Our target is an arabinose operon regulatory protein from Paenibacillaceae, a transcriptional regulator of the AraC family, and the sequence we have may be just one domain of it. The site is a patch of strands and loops where aromatic and aliphatic side chains lie among charged ones.

Here is the target: MLMIQRLRIDNEQEWNKENQQTVLNDFYFSLVTYGKCVYWVNDQKIIMDKGGILLIPPGNSFKWKYIPTVFHSKYVVEFNTKQDFTSLPLIMKDSHTHLQAGCFSILHEKMKIIGSQWTEKMPYYEVYASSVFTEVLIHINRELDRGPVTPDKYRYAELMKNYIRENYRSKITKEDLADVIQKSPNYTATLFSSVTGQTISEYVHSIRVKKALYMLEESQFTVAELSEFLGYSDVSYFSRVFKQIIGVSPSDYAHHKLIYL

And here is the starting binder, a nanobody of 122 residues: ELQLVESGGGLVQAGGSLTVSCAASGRTISTLELAWSRQAPGKERELVAGIDPDGRPYYADTVKGRFTISRDNAKNTLYLQMNSLKPEDTAMYYCAATDYNSDSDDGFTVYWGQGTQVTVSG

Co-folded model of the target and the binder:
Amino acid sequence: MLMIQRLRIDNEQEWNKENQQTVLNDFYFSLVTYGKCVYWVNDQKIIMDKGGILLIPPGNSFKWKYIPTVFHSKYVVEFNTKQDFTSLPLIMKDSHTHLQAGCFSILHEKMKIIGSQWTEKMPYYEVYASSVFTEVLIHINRELDRGPVTPDKYRYAELMKNYIRENYRSKITKEDLADVIQKSPNYTATLFSSVTGQTISEYVHSIRVKKALYMLEESQFTVAELSEFLGYSDVSYFSRVFKQIIGVSPSDYAHHKLIYL
Amino acid sequence: ELQLVESGGGLVQAGGSLTVSCAASGRTISTLELAWSRQAPGKERELVAGIDPDGRPYYADTVKGRFTISRDNAKNTLYLQMNSLKPEDTAMYYCAATDYNSDSDDGFTVYWGQGTQVTVSG
């Protein structure tokens, strides 16, 4: 279980506020809800703005500096664990974690609950606050598992997916998708795999195979006719791709379907 | 280079009103975070009010409801309207601008004016 040692809500800017460089004894968590501030973690500069998350494990050095001309607001949580907490990889890292929260609204609402508990001190507030903070770390760990994705990257990925859904019967190249999002082909290929977890080619095949399943269930197409319709020039290649994704060949799938229907 | 010049400070009676202004030159302020800070004798400088490029203002609790920050990007000017002034508002008032596109080691550059004195008597 996580044990919150200190919660701080910074709602005002003060002149010359900075700490001396310090080695942390506990975990240090920060979520910026408005404005900007600057951190250095092991001498690496980090500019934090709205939606910025910083988690620093014990043993790392850090300092921070407020920007003297900008109001800012952030939650700071200092916490530890009394046991190995192996179920959250985020806590097991020796290095700091910095990301822009894709789920900011959810995290902010949970931080408000934690802040309210720490201020009001109703019965069981420490356990309650620790439980809600564990949920915050779960959301962040899930976001890290998906990779560093911004709202613009999700929008670009959806545009590319829509293009693939409309054009999967033809050859689709990274150049085609780069034109859709107005970026370079190499950036486009990297972005697609970072958001979707699949290459462009793998995704196109998955769309084609899903259509093939529908057509095998609802029509009398031969495997060769399906292959040609879906944009494959080689029936044997289509059959291998289908088997890789579904687990059985198109012919075996069609046979088993007829038996069970 | 951006330069900031404050004006409009002076002596005013408690409960009175005063407007200070900050004229910018050398570049436009339209993309900058703008602020008023103040420093009373023997005190640290404190942020009084801020306004982002979109015109959204923020205030210190000590001045909220009494002070109004505004920007006129066409005139390249920042304003602070101060109403219901108190002796505790006596300070040197500084105009500031922050540029986040800076290549500085801090990741931002702050430009300060020379300040204008506001003195509230009574």

Numbering runs sequentially along each chain, with no antibody scheme. Every structure and every effect on binding here comes from computation, not experiment.

We begin in the binder's CDR3 with Asp106→Gln. With this mutation present, the predicted hold on the target stays about the same, so the start remains our baseline. Aspartate forms a salt bridge with target Lys65, whereas glutamine only grazes that lysine and Trp40. The bridge apparently adds little.

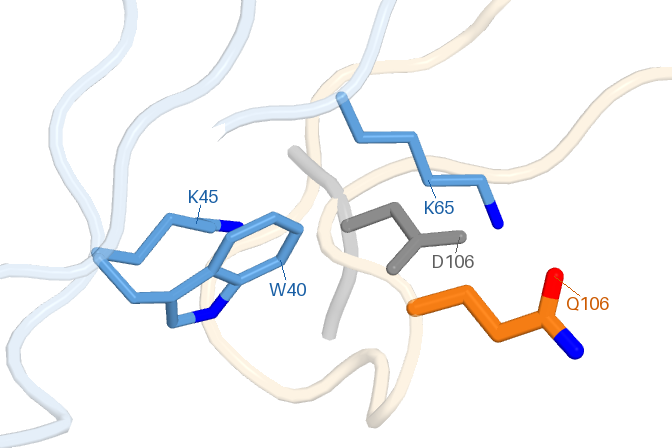
Asp106→Gln beside target Trp40, Lys45 and Lys65, with the old side chain gray, the new one orange and target residues blue. In every panel, a dashed line is a polar contact in that particular model; the discussion ignores those that don't recur across predictions.

Next is Asp106→Arg/Val110→Leu, both in CDR3, which would seem to leave computed affinity where it was. Arginine puts a positive charge near target Lys65, and leucine rests on target Pro68 and Thr69 just as valine does. Even charge reversal looks tolerable in this pairing, but neither mutation is kept.

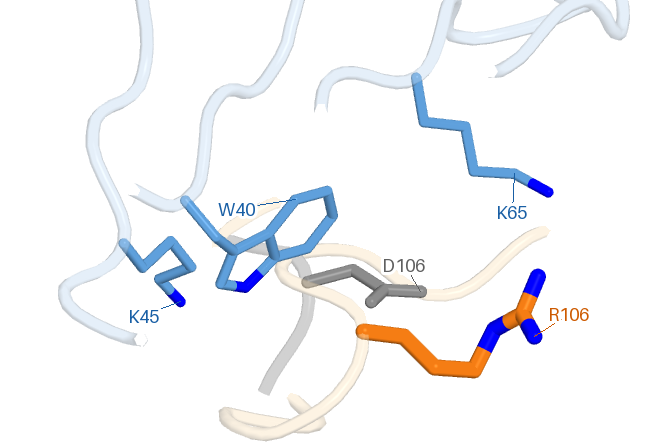
Asp106→Arg, with target Trp40, Lys45 and Lys65.

For the Gly50→Leu/Ala96→Ile variant, modelled binding trails the baseline by a long way. Gly50, in CDR2, lightly brushes target Phe71, and Ala96, in CDR3, sits against target Thr69. With both enlarged, the binder cannot be placed reliably. Crowding is a likely cause, though we cannot divide the blame.

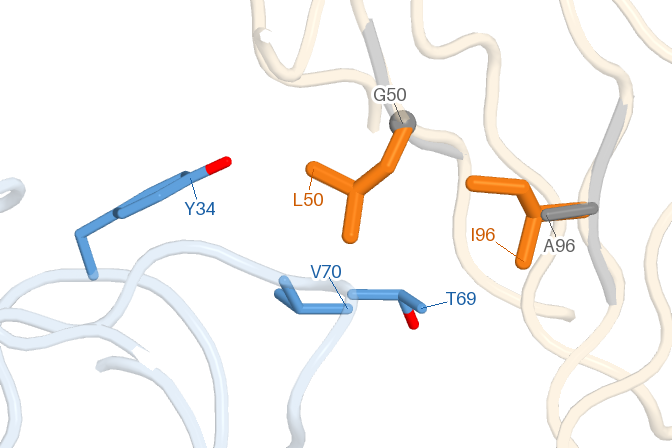
Gly50→Leu/Ala96→Ile near target Tyr34, Thr69 and Val70, with the old binder overlaid on the new pose.

With Tyr100→Asn in CDR3, the binder's grip is expected to hold steady, and the baseline stands. The tyrosine lies against target Lys36 and Ile67, which the small, polar asparagine scarcely reaches. That suggests the ring contributes little overall.

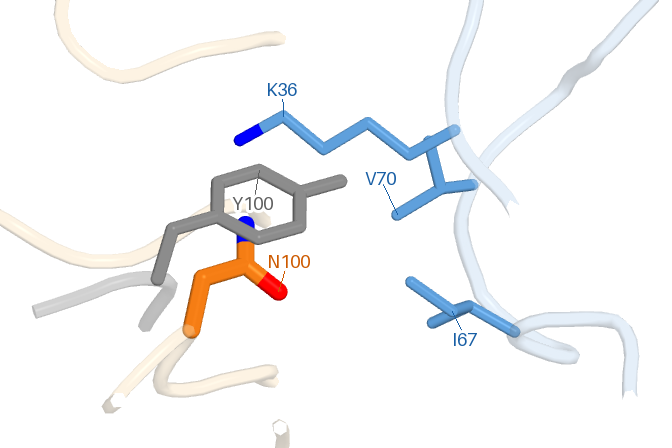
Tyr100→Asn, with target Lys36, Ile67 and Val70.

It would seem that Gly50→Ile, on its own, leaves predicted affinity lower. The glycine's light touch on target Phe71 gives way to a complex with no dependable arrangement. Glycine has no side chain, and there may simply be no room here for a branched one.

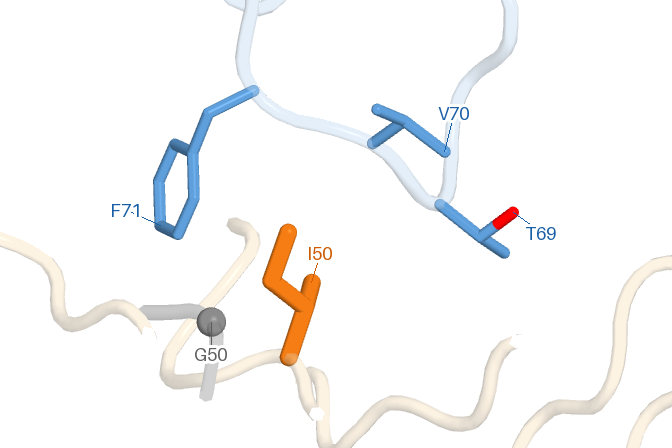
Gly50→Ile, with target Thr69, Val70 and Phe71.

Binding by the Thr98→Asp variant is computed to fall short of the baseline. This CDR3 threonine makes a hydrogen bond to target Thr69, and with aspartate no trustworthy pose emerges. Perhaps a charge is too costly to bury where a neutral hydroxyl fits.

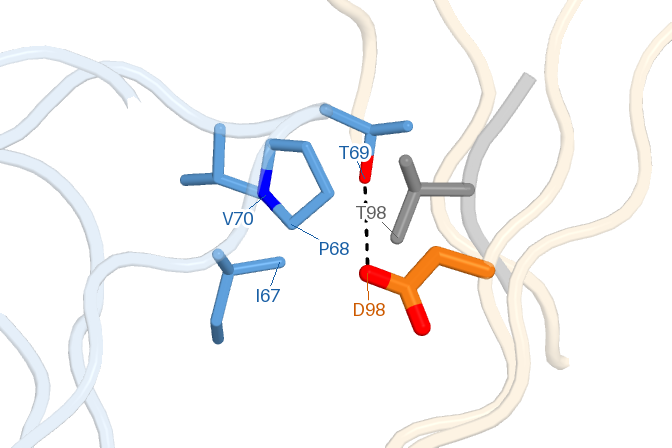
Thr98→Asp, with target Ile67, Pro68, Thr69 and Val70.

Provided Asp105→Thr/Gly107→Pro is present in CDR3, the binder's hold is predicted to tighten, and this becomes our baseline. Asp105 has no stable partner, and threonine just skims target Trp40. Gly107 only grazes target Lys45, but proline settles against Val38, Trp40 and Lys45. Nearby, binder Phe108 gains target Tyr66, while binder Val110 loses target Thr69. Proline offers a nonpolar ring and may stiffen the loop, although this round alone cannot separate the mutations.

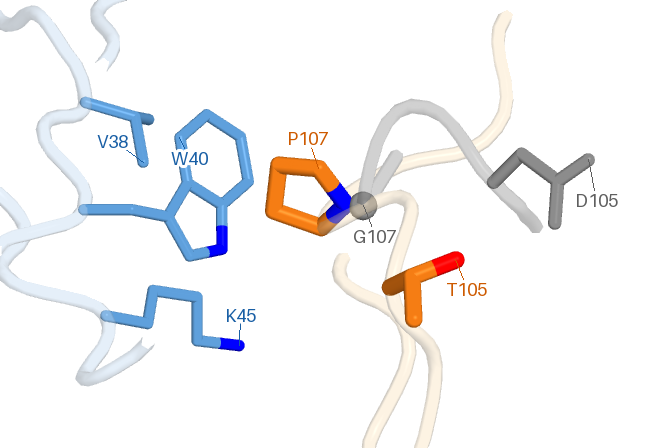
Asp105→Thr/Gly107→Pro near target Val38, Trp40 and Lys45, with the old binder overlaid on the new pose.

One position along, Phe108→Tyr appears to leave modelled affinity lower. Phenylalanine lies along target Lys65, Tyr66, Ile67 and Pro68. Tyrosine keeps only Ile67 and Pro68, and the binder shifts. Since the side chains differ only by a hydroxyl, we can infer that this spot has trouble with the added length or polarity.

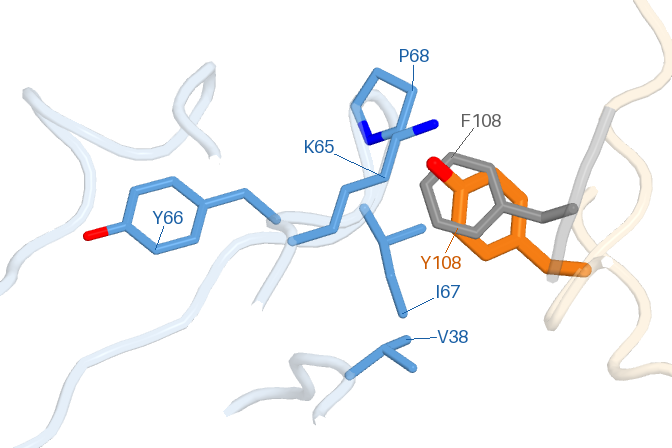
Phe108→Tyr, with target Val38, Lys65, Tyr66, Ile67 and Pro68.

Binding by the Tyr100→Leu variant is predicted to surpass the baseline, so we carry it forward. By now the tyrosine rests on target Ile47 and Ile67. Leucine preserves that packing, and its backbone forms a hydrogen bond to target Lys45, as does that of binder Ser102. Binder Asp52 also comes against target Lys36, and binder Phe108 trades target Tyr66 and Pro68 for Trp40. Asparagine brought no gain here on the earlier baseline, so the benefit may need a side chain that is both compact and hydrophobic.

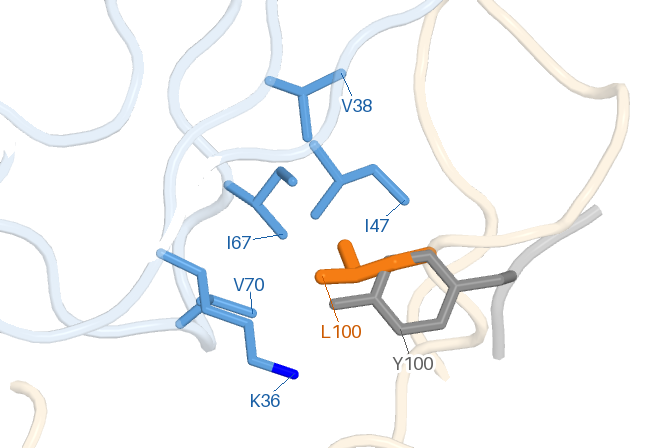
Tyr100→Leu, with target Lys36, Val38, Ile47, Ile67 and Val70.

Now to CDR1. With Glu33→Asp in place, the modelled grip loosens. Either acid forms a salt bridge with target Lys36 and touches Val70, but the shorter one no longer packs against the lysine. The binder moves, its Arg56 loses a salt bridge to target Asp49, and its Ser102 loses the bond to target Lys45. Reach seems to matter as well as charge.

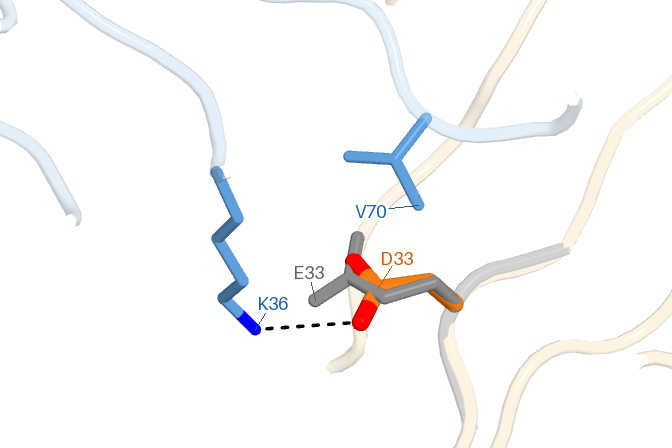
Glu33→Asp near target Lys36 and Val70, with the old binder overlaid on the new pose.

At the same position, Glu33→Trp would seem to lower computed affinity. Tryptophan still covers target Lys36 and Val70 but cannot pair with the lysine's charge. The backbone bonds to target Lys45 and the bridge to target Asp49 go too. Bulk appears to be no substitute for a well-placed acid.

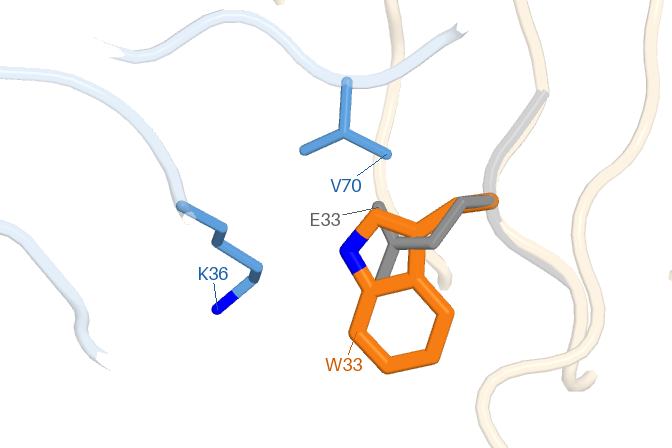
Glu33→Trp near target Lys36 and Val70, with the old binder overlaid on the new pose.

For the Gly50→Lys variant, predicted binding falls far behind the baseline. Where glycine just meets target Phe71, lysine leaves us without a credible pose. Hydrophobic and charged replacements have now both fared poorly, which points to lack of space.

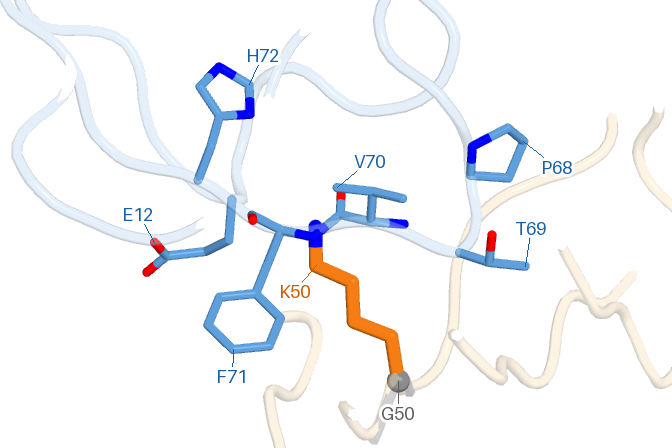
Gly50→Lys near target Glu12 and Pro68 through His72, with the old binder overlaid on the new pose.

When CDR2 carries Asp52→Leu/Tyr58→Arg, the binder's hold is expected to weaken. Leucine gives up the aspartate's salt bridge with target Lys36 and leans on Tyr34 instead. Arginine keeps the tyrosine's contacts with target Tyr34 and Phe71 but not Gly35. The binder repositions, losing its bridge to target Asp49 and the backbone bond from its Tyr59 to target Tyr34, although its Arg56 gains such a bond. Either mutation could be responsible.

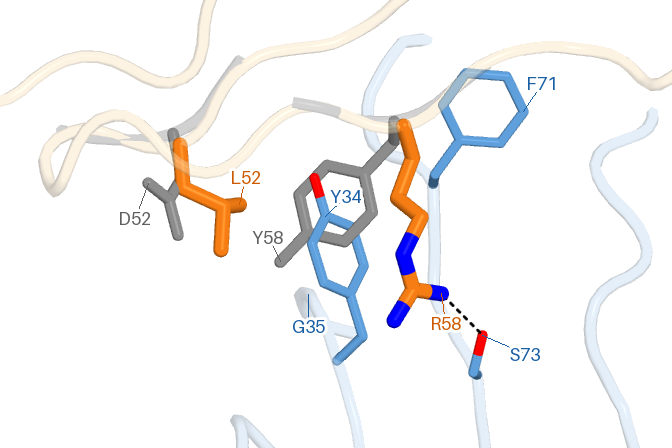
Asp52→Leu/Tyr58→Arg near target Tyr34, Gly35, Phe71 and Ser73, with the old binder overlaid on the new pose.

It would seem that Glu33→Leu/Arg56→His leaves predicted affinity lower. Leucine touches target Lys36 and Val70 but offers no salt bridge. In CDR2, histidine makes no lasting contact, escaping the arginine's like-charge approach to target Lys36 but forfeiting its bridge to Asp49. CDR3 contacts also rearrange. Lost charge pairing is a plausible cause, though we cannot assign it to one position.

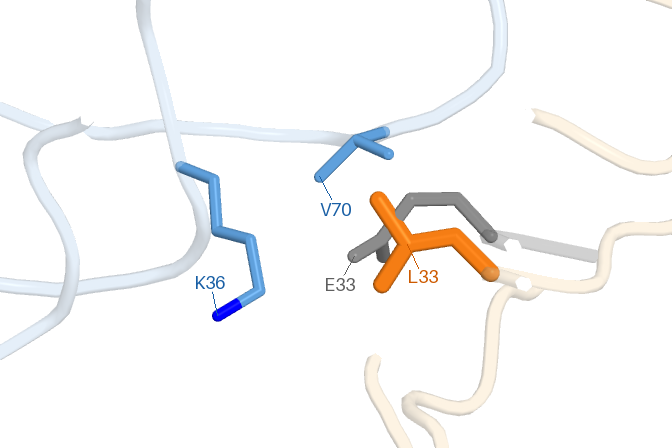
Glu33→Leu, with target Lys36 and Val70.

Binding by the Thr105→Asp variant, which restores the starting residue, is computed to exceed the baseline, and we adopt it. Threonine skims target Trp40, Lys63 and Lys65, while aspartate has no steady partner. Binder Leu100 loses target Ile67, and binder Asp106 loses its bridge to target Lys65, so the contacts do not explain the gain. The result does suggest that proline drove the earlier paired improvement.

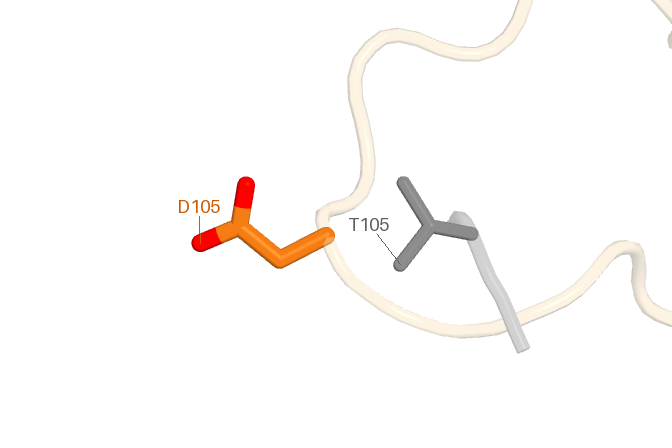
Thr105→Asp, with the old binder overlaid on the new pose and no target residue near enough to draw.

Provided Tyr58→Asp/Pro107→Gly is present, the modelled hold slackens. Aspartate hydrogen-bonds to target Tyr34 and still touches Phe71, but loses Gly35. Proline, by now resting on target Lys65, gives way to a glycine whose backbone bonds to target Lys45. The pose changes, and binder Asp52 parts from target Lys36. The new hydrogen bonds apparently cannot make up for what the pair removes.

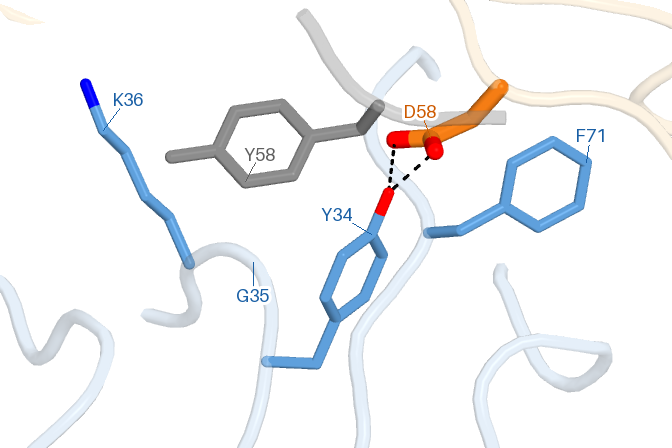
Tyr58→Asp, with target Tyr34, Gly35, Lys36 and Phe71.

Back in CDR2, Asp52→Tyr appears to leave predicted affinity far lower. Aspartate lies against target Lys36 and pairs with its charge, and with tyrosine the binder finds no convincing placement. As with leucine here, the acid is gone, and the large ring may add crowding.

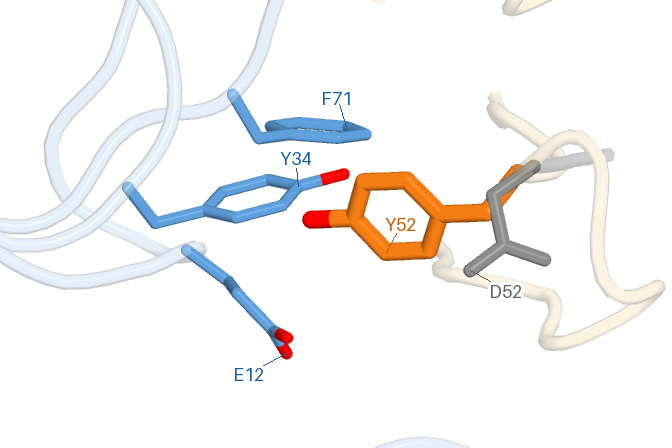
Asp52→Tyr near target Glu12, Tyr34 and Phe71, with the old binder overlaid on the new pose.

The best design of the series therefore differs from the start by Tyr100→Leu/Gly107→Pro. Its predicted binding is far better than the start's, and its interface is modelled with confidence.

Here is its sequence: ELQLVESGGGLVQAGGSLTVSCAASGRTISTLELAWSRQAPGKERELVAGIDPDGRPYYADTVKGRFTISRDNAKNTLYLQMNSLKPEDTAMYYCAATDLNSDSDDPFTVYWGQGTQVTVSG

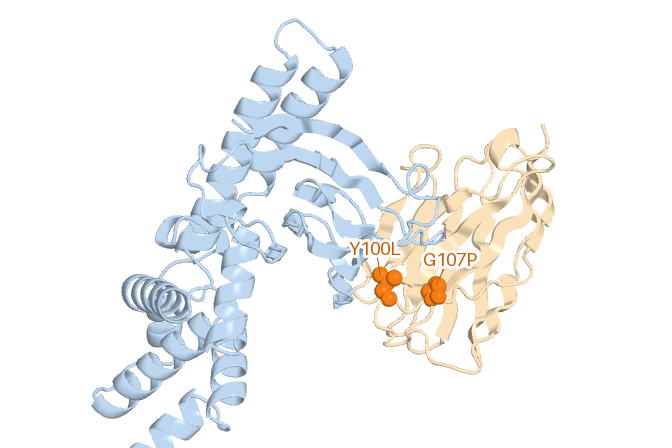
The whole final complex, with the target pale blue, the binder pale orange and the Tyr100→Leu/Gly107→Pro side chains as orange spheres.

So what does this target want? The predictions favor acids around target Lys36, namely binder Glu33, with its full reach, and Asp52, while binder Arg56 pairs with target Asp49. They favor keeping binder Tyr58 against target Tyr34 and Phe71, with the target loop from Pro68 to Phe71 cradled by binder Ala35, Ala96 and Val110 and framework Leu47, Ala60 and Trp112. In CDR3 they favor neutral Thr98, a compact hydrophobic Leu100, a rigid Pro107 and a plain aromatic Phe108, along with backbone bonds to target Lys45. Binder position 106 looks tolerant, and 105 does better as aspartate than as threonine. What they advise against is bulk at binder position 50, an acid at 98, a hydroxyl on the ring at 108, and shortening or removing the acids that meet target Lys36.